Side-chain replacements in a nanobody against a DUF2442 protein

The target, a DUF2442 domain-containing protein from Pseudomonadota: MPPWKALELDWEVVEARVLAHGVFKVKFADGLEGVVRFAPSAYRGVFAKLRDPAEFNKLYVNDYFVTWPGELDLAPDAMHHFIKESGEWLLQ

The starting nanobody: QVQLQESGGGLVQAGGSLRLSCAVSGISVSLANLYWYRQAPGKQRELVAIIASSGRTEYADSAKGRFTISRDNTKNTVYLQMDNLKPEDTAVYYCNAHFGPLSYWGQGTQVTVSS

Backbone model:
Amino acid sequence: MPPWKALELDWEVVEARVLAHGVFKVKFADGLEGVVRFAPSAYRGVFAKLRDPAEFNKLYVNDYFVTWPGELDLAPDAMHHFIKESGEWLLQ
Amino acid sequence: QVQLQESGGGLVQAGGSLRLSCAVSGISVSLANLYWYRQAPGKQRELVAIIASSGRTEYADSAKGRFTISRDNTKNTVYLQMDNLKPEDTAVYYCNAHFGPLSYWGQGTQVTVSS
């Protein structure tokens, strides 16, 4: 795989939808789809507020990033990488 | 926590050069993927250049041959050297870092290229 392919914009997020507390589905510009899942241990630091389902449900797509209010942006390249390898990204 | 601070913007005449800096604290630039984006008034933010944690670089077509992204791991700083500037390059330039699960943004620095 060419090195530049690992860095290109196919990881731009085009759609995200909450499935359950701590679980959302995502679709990327290249057509890849998958699930992001929060383990109980992930609700710490900047993610602590997401332990509240009402806060978790506020996620949205902003300029091709999954984000929550307060500038809490997930890294879409990491998300794409793990979803491509195993169908999901488990945040721990 | 993690902070990114851009500097080096300003007013320059077409054909001129500027060097932007992004000072990073809270993470090591050698362990992150770093990006320069820009946003002109009324337009979507667009990717300009990438430097991966490995040191590999990639450029948007509009930047190839004129812009160079680089980093200095000892100063924990990423640079964008911009040569042969054109009025179309006028924008706010943003530094962006992806580290672990999160994406971090700087506040931006204005670049204005006069004809």

The site on the target combines nonpolar residues (L7, L9, W11, F47, F65, W89) with acidic ones (D63, D73, D77). The nanobody's CDR3 lies along target residues 73 to 77, with CDR1, CDR2 and the framework also making contact. All structures and outcomes here are computed predictions, and none comes from an experiment.

Numbering is sequential along each chain, not by an antibody scheme, and residues belong to the nanobody unless marked as the target's. Each mutant is made from, and compared with, the best design so far, called the baseline.

1. Q: Y35 in CDR1 rests against target W11 and hydrogen-bonds to target D77. Is a gain, a loss or no change predicted from Y35L?
A: A gain, and this mutant becomes the baseline. L35 keeps the contact with target W11 but gives up the hydrogen bond, suggesting that a smaller nonpolar side chain is enough beside this ring.

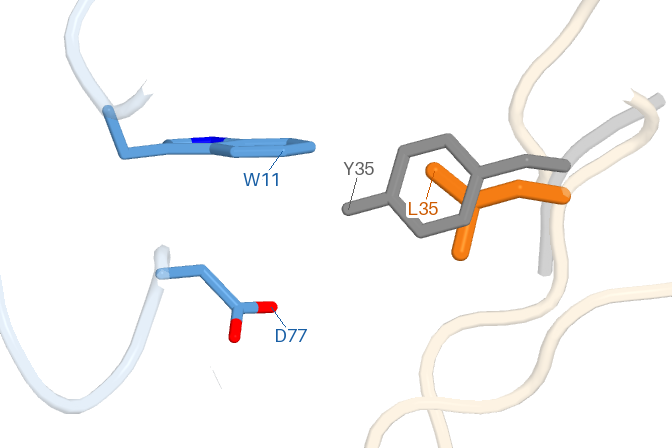
Y35L beside target W11 and D77, with the old side chain gray, the new one orange and target residues blue. In every panel, a dashed line is a polar contact in that particular model; the description keeps to bonds found in a majority of the models.

2. Q: N96 in CDR3 grazes target F65. In which direction does N96D push predicted binding?
A: Downward. D96 still grazes target F65, but H98 loses its contact with that ring. A negative charge may be unwelcome near an aromatic residue in an already acidic site.

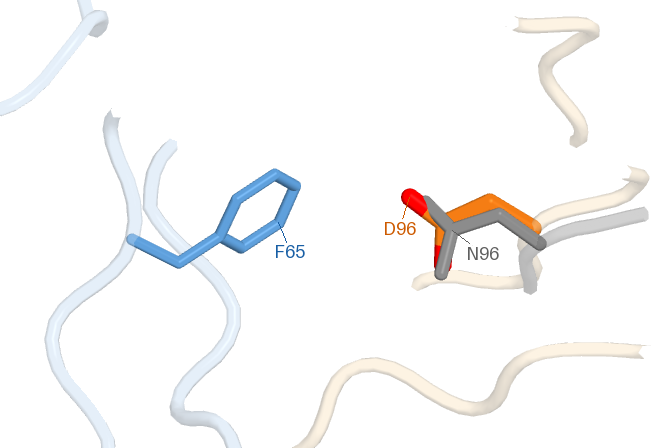
N96D beside target F65.

3. Q: H98 in CDR3 contacts target W11, F65, A75, P76 and D77, hydrogen-bonding to the last. Is the H98P mutant expected to gain or lose affinity?
A: It loses a great deal of predicted affinity and cannot be placed reliably on the target. Proline cannot donate the hydrogen bond and may also distort the loop.

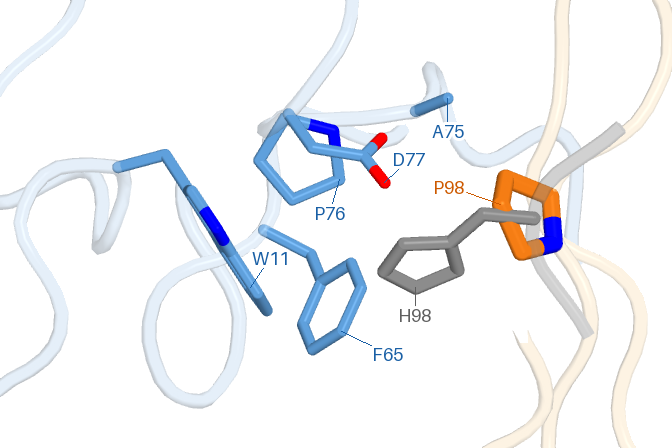
H98P overlaid on the baseline's pose, with target W11, F65, A75, P76 and D77.

4. Q: N33 in CDR1 hydrogen-bonds to target D77. Does N33I bring a predicted gain, a loss or no change?
A: A large loss, with no dependable binding geometry. Isoleucine probably deprives the target's carboxylate of a polar partner it needs.

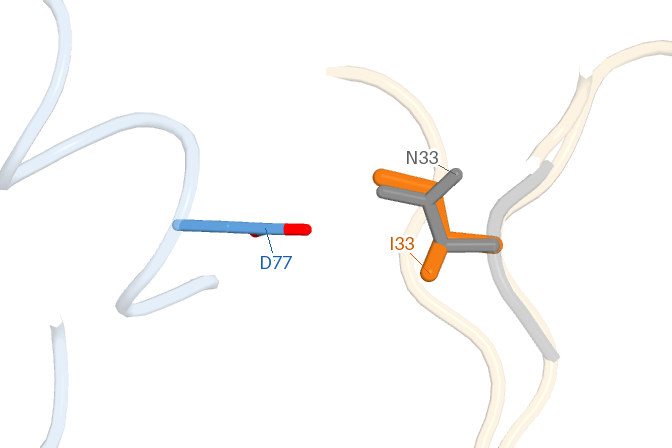
N33I overlaid on the baseline's pose, with target D77.

5. Q: S103 in CDR3 sits against target F65 and D73, with a backbone-to-backbone hydrogen bond to the latter. Which way does S103L push modelled binding?
A: Downward. L103 keeps those interactions and adds target L74 and A75. However, Y37 shifts from target F65 to Y64, and Q44 loses target D63 and Y64. The extra bulk may nudge the framework out of position.

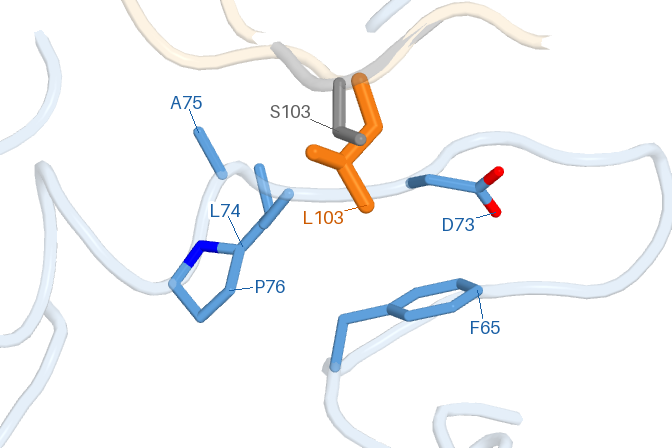
S103L among target F65, D73, L74, A75 and P76.

6. Q: L102 in CDR3 leans on target F47. Does the L102S mutant gain or lose predicted affinity?
A: It loses heavily, and the modelled complex is too uncertain to show contacts. Small, polar serine is probably a poor cover for the phenyl ring.

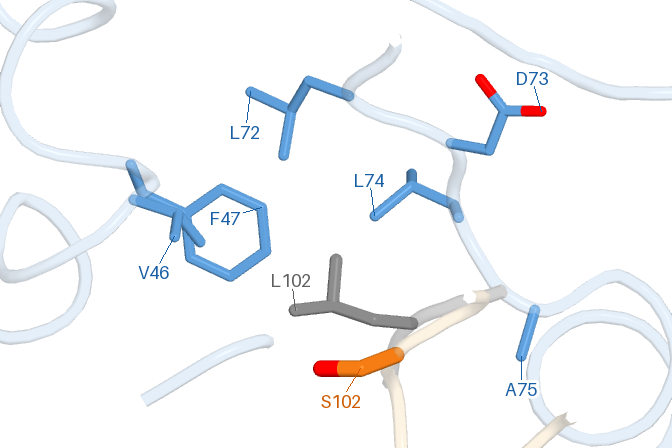
L102S overlaid on the baseline's pose, with target V46, F47 and L72 to A75.

7. Q: L102V shortens the same side chain at target F47. Is the prediction a gain, a loss or no change?
A: Essentially no change, so the baseline keeps L102. V102 still reaches target F47, although Q44 no longer rests on target D63. A smaller branched hydrocarbon apparently does the same job.

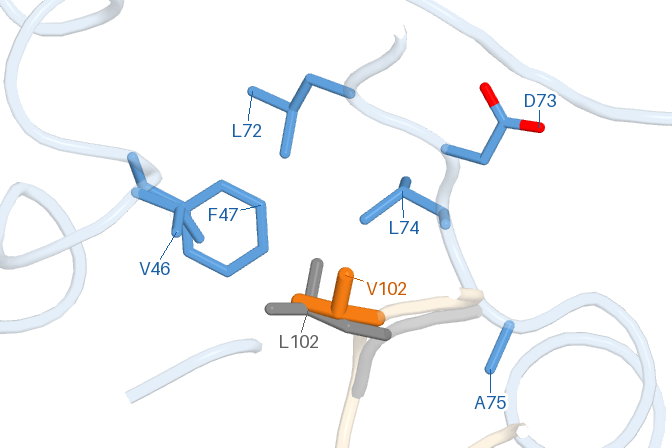
L102V near target V46, F47 and L72 to A75.

8. Q: L102G removes the side chain that meets target F47. In which direction does predicted binding move?
A: Sharply downward, leaving no trustworthy pose. Together with the serine and valine results, this suggests that the position needs nonpolar bulk.

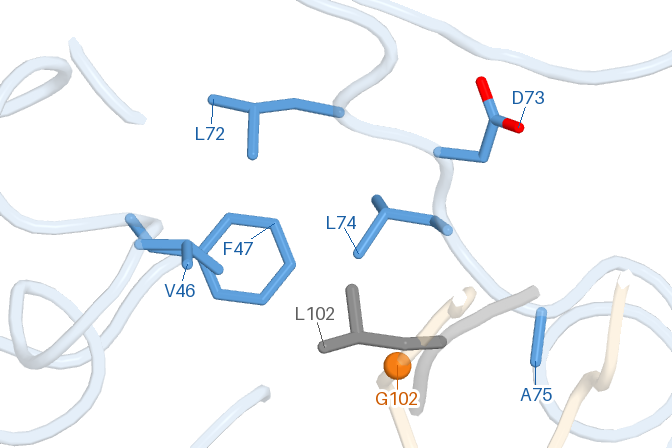
L102G near target V46, F47 and L72 to A75.

9. Q: P101 in CDR3 touches target F47 and W89, and its backbone hydrogen-bonds to that of target A75. Does the P101G mutant gain or lose computed affinity?
A: It loses a great deal. The backbone bond survives, but the aromatic contacts vanish, while Q44 loses target Y64 and L47 loses target L9. Proline likely supplies both a nonpolar surface and loop stiffness.

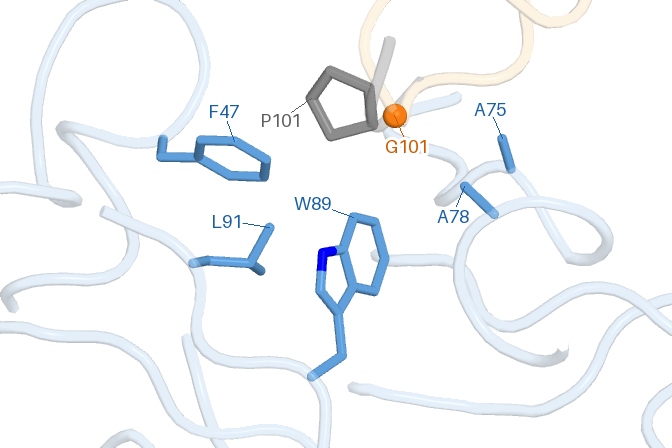
P101G with target F47, A75, A78, W89 and L91.

10. Q: I50 in CDR2 lightly brushes target L9 and W11, while S103 contacts target F65 and D73. Do I50V and S103G together give a predicted gain, a loss or no change?
A: A large loss. V50 settles against target L9, while G103 keeps only its backbone bond to target D73. Lost packing or added flexibility at 103 could be responsible, but neither replacement is tested alone.

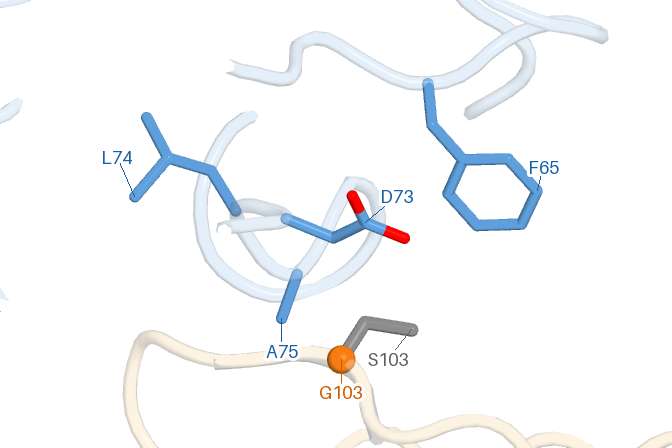
S103G with target F65, D73, L74 and A75.

11. Q: A52 in CDR2 has no consistent target contact, and S103 lies against target F65 and D73. Which way do A52Y and S103A together push predicted binding?
A: Upward, and both join Y35L in the baseline. Y52 just reaches target L9, and A103 preserves serine's contacts and backbone bond. A methyl group may suit target F65 better, though this mutant cannot separate the replacements.

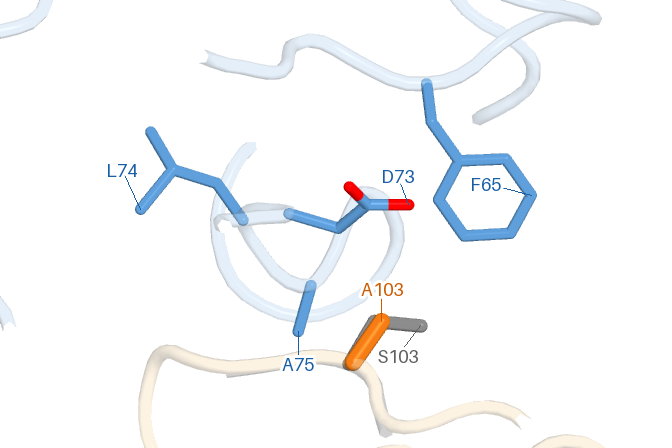
S103A with target F65, D73, L74 and A75.

12. Q: A103 now meets target F65 and D73. Is the A103V mutant expected to gain or lose affinity?
A: It loses much of its predicted affinity. V103 adds target A75 and P101 reaches target L91, but the backbone bond to target D73 disappears. Valine branches close to the main chain, which may pry the backbones apart.

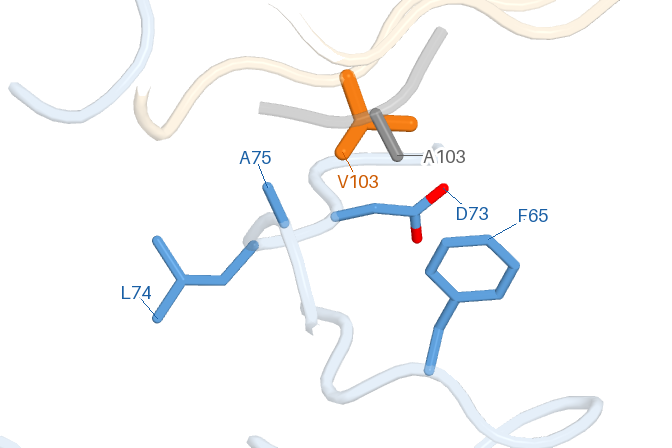
A103V with target F65, D73, L74 and A75.

13. Q: P101 contacts target W89 and bonds to the backbone of target A75, while A103 adjoins target F65 and D73. Is a gain, a loss or no change predicted from P101I with A103Y?
A: A large loss, without a credible docked arrangement. Larger side chains may crowd this stretch of CDR3, but either replacement could be the cause.

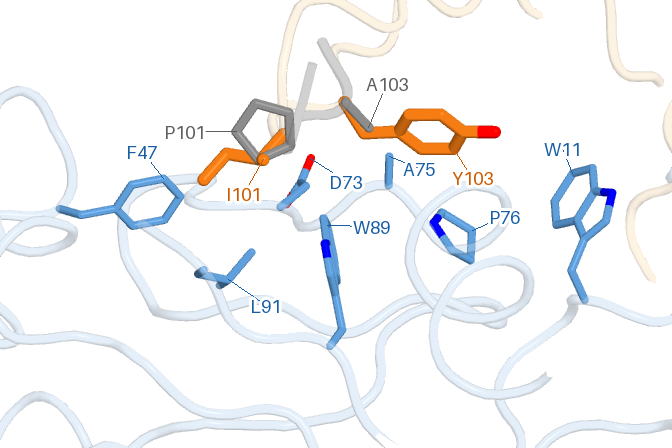
P101I and A103Y with target W11, F47, D73, A75, P76, W89 and L91.

14. Q: A103S restores serine at the position touching target F65 and D73. In which direction does it push modelled binding?
A: Downward. Local contacts persist and D61 gains a salt bridge to target K5, so the contacts do not explain the drop. The reversal does isolate position 103: with Y52 present, alanine is favored over serine.

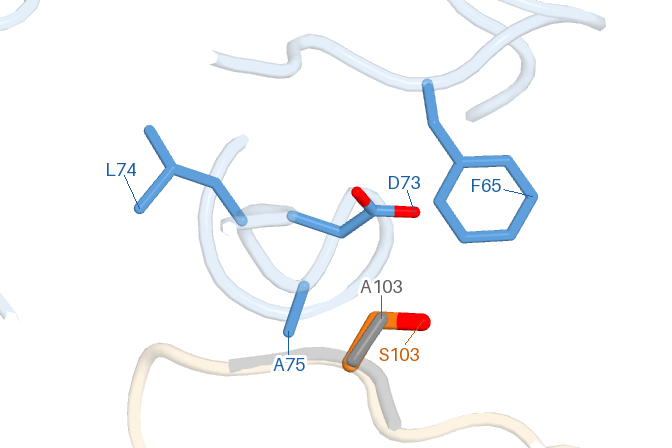
A103S with target F65, D73, L74 and A75.

15. Q: Y59 in CDR2 makes only glancing contact with target L7. Does the Y59N mutant gain or lose predicted affinity?
A: It gains, and Y59N enters the baseline. N59 is just as peripheral, but E58 now meets target L7, D61 meets target W4, and R45 hydrogen-bonds to the backbone of target N62. The benefit seems indirect, perhaps because removing the ring lets nearby residues settle closer.

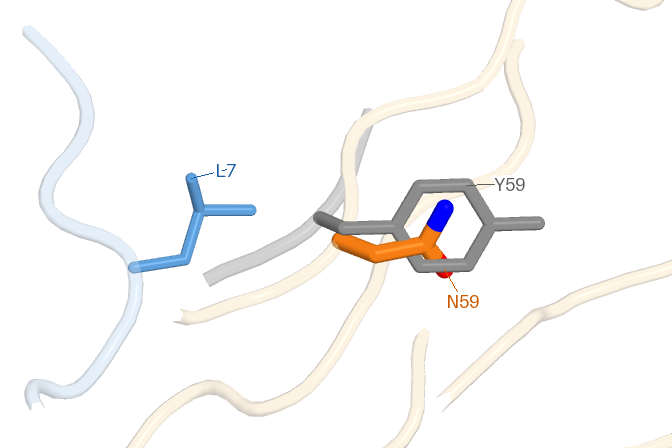
Y59N beside target L7.

16. Q: L102 covers target F47, and A103 contacts target F65 and D73. Do L102A and A103N together bring a predicted gain, a loss or no change?
A: A large loss. A102 leaves target F47 and only skims target A75. N103 adds target L74 and A75 and hydrogen-bonds to target D73, but no longer backbone to backbone. Framework contacts rearrange, and H98 loses target F65. Both replacements plausibly contribute, in unknown shares.

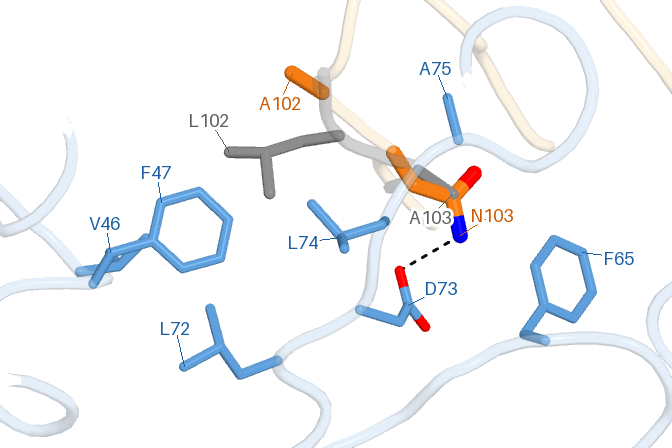
L102A and A103N with target V46, F47, F65 and L72 to A75.

17. Q: N96 has only a marginal contact with target F65. Which way does N96G push computed binding?
A: Steeply downward. G96 makes no lasting contact. L47 gains target W11 and H98 gains target A75, but Q44 loses target D63 and R45 loses its bond to target N62. Since aspartate also fares worse, asparagine may help shape the base of CDR3.

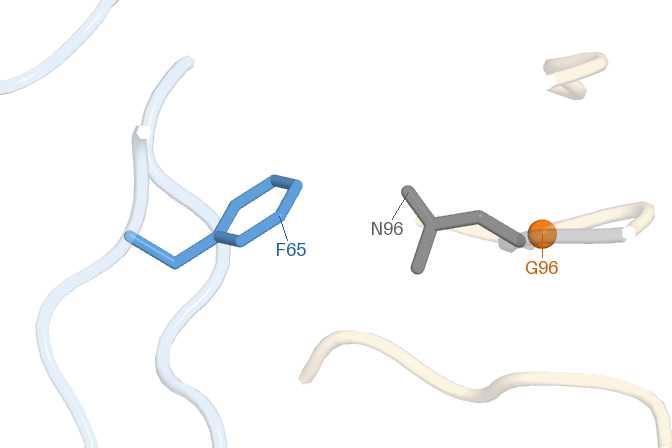
N96G beside target F65.

18. Q: H98 nestles among target W11, F65, P76 and D77, hydrogen-bonding to the aspartate. Does the H98R mutant gain or lose predicted affinity?
A: It loses heavily, although R98 keeps those neighbors, adds target A75 and forms a salt bridge with target D77. Elsewhere P101 gains target F47, but I50 loses target L9, and the hydrogen bonds from Q44 to target D63 and R45 to target N62 break. Histidine's compact shape probably matters more than charge pairing.

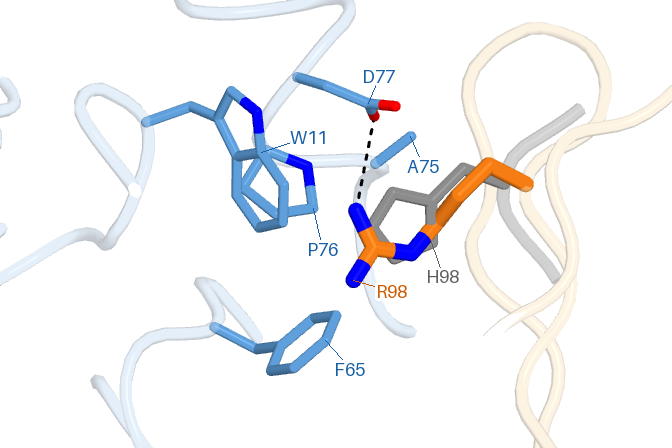
H98R with target W11, F65, A75, P76 and D77.

19. Q: Y52 grazes target L9, and A103 sits against target F65 and D73. Is a gain, a loss or no change predicted from Y52E with A103Y?
A: A large loss, with no reliable placement on the target. Crowding by Y103 would fit the other bulky replacements there, but an effect of E52 cannot be excluded.

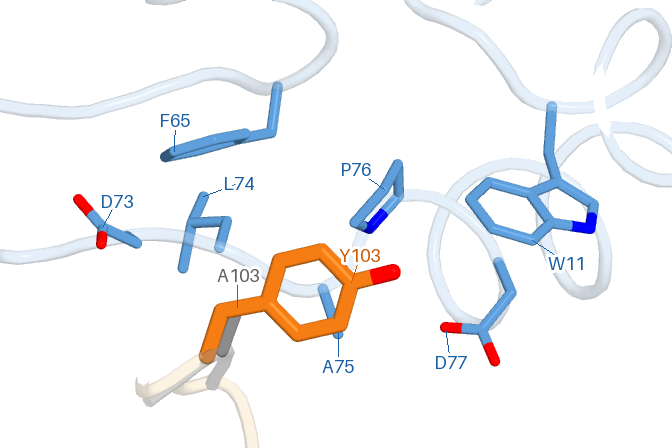
A103Y with target W11, F65 and D73 to D77.

The best design is mutant 15, which carries Y35L, A52Y, Y59N and S103A. It is predicted to be far better than the start, and its interface is modelled with confidence.

Its sequence: QVQLQESGGGLVQAGGSLRLSCAVSGISVSLANLLWYRQAPGKQRELVAIIYSSGRTENADSAKGRFTISRDNTKNTVYLQMDNLKPEDTAVYYCNAHFGPLAYWGQGTQVTVSS

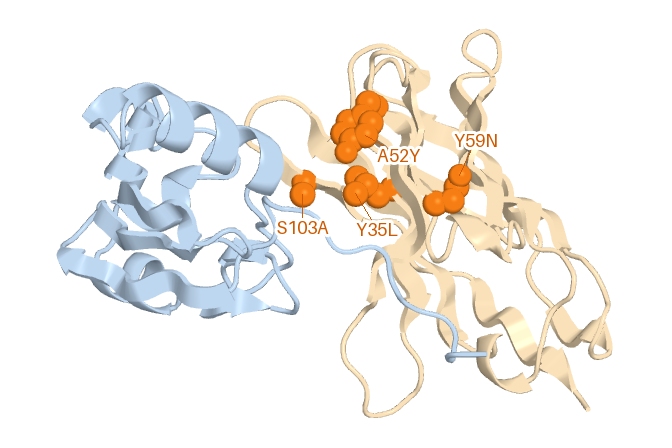
The final complex, with the target pale blue, the nanobody pale orange and the side chains that differ from the start as orange spheres.

Against this target, the predictions favor a closely fitting CDR3. They prefer histidine at 98, among target W11, F65 and D77, and proline at 101, against target W89 and backbone-bonded to target A75. Position 102 needs a branched nonpolar side chain, leucine or valine, for target F47. Position 103 does best with alanine, which meets target F65 while preserving the backbone bond to target D73.

Around that core, they favor N33 as a polar partner for target D77, leucine at 35 against target W11, and asparagine at 59 and 96, probably for indirect reasons. Y52 is carried along without a demonstrated benefit of its own. The framework completes the modelled interface: Q44 and R45 engage target D63, Y37 and W105 meet target F65, L47 lies along target L7 and L9, and residues including R38, V48 and F67 surround target W4.

The predictions disfavor glycine in the tested CDR3 positions, aspartate at 96, proline or arginine at 98, serine at 102, bulk at 103 and isoleucine at 33. Added contacts, even a salt bridge, do not by themselves improve predicted binding.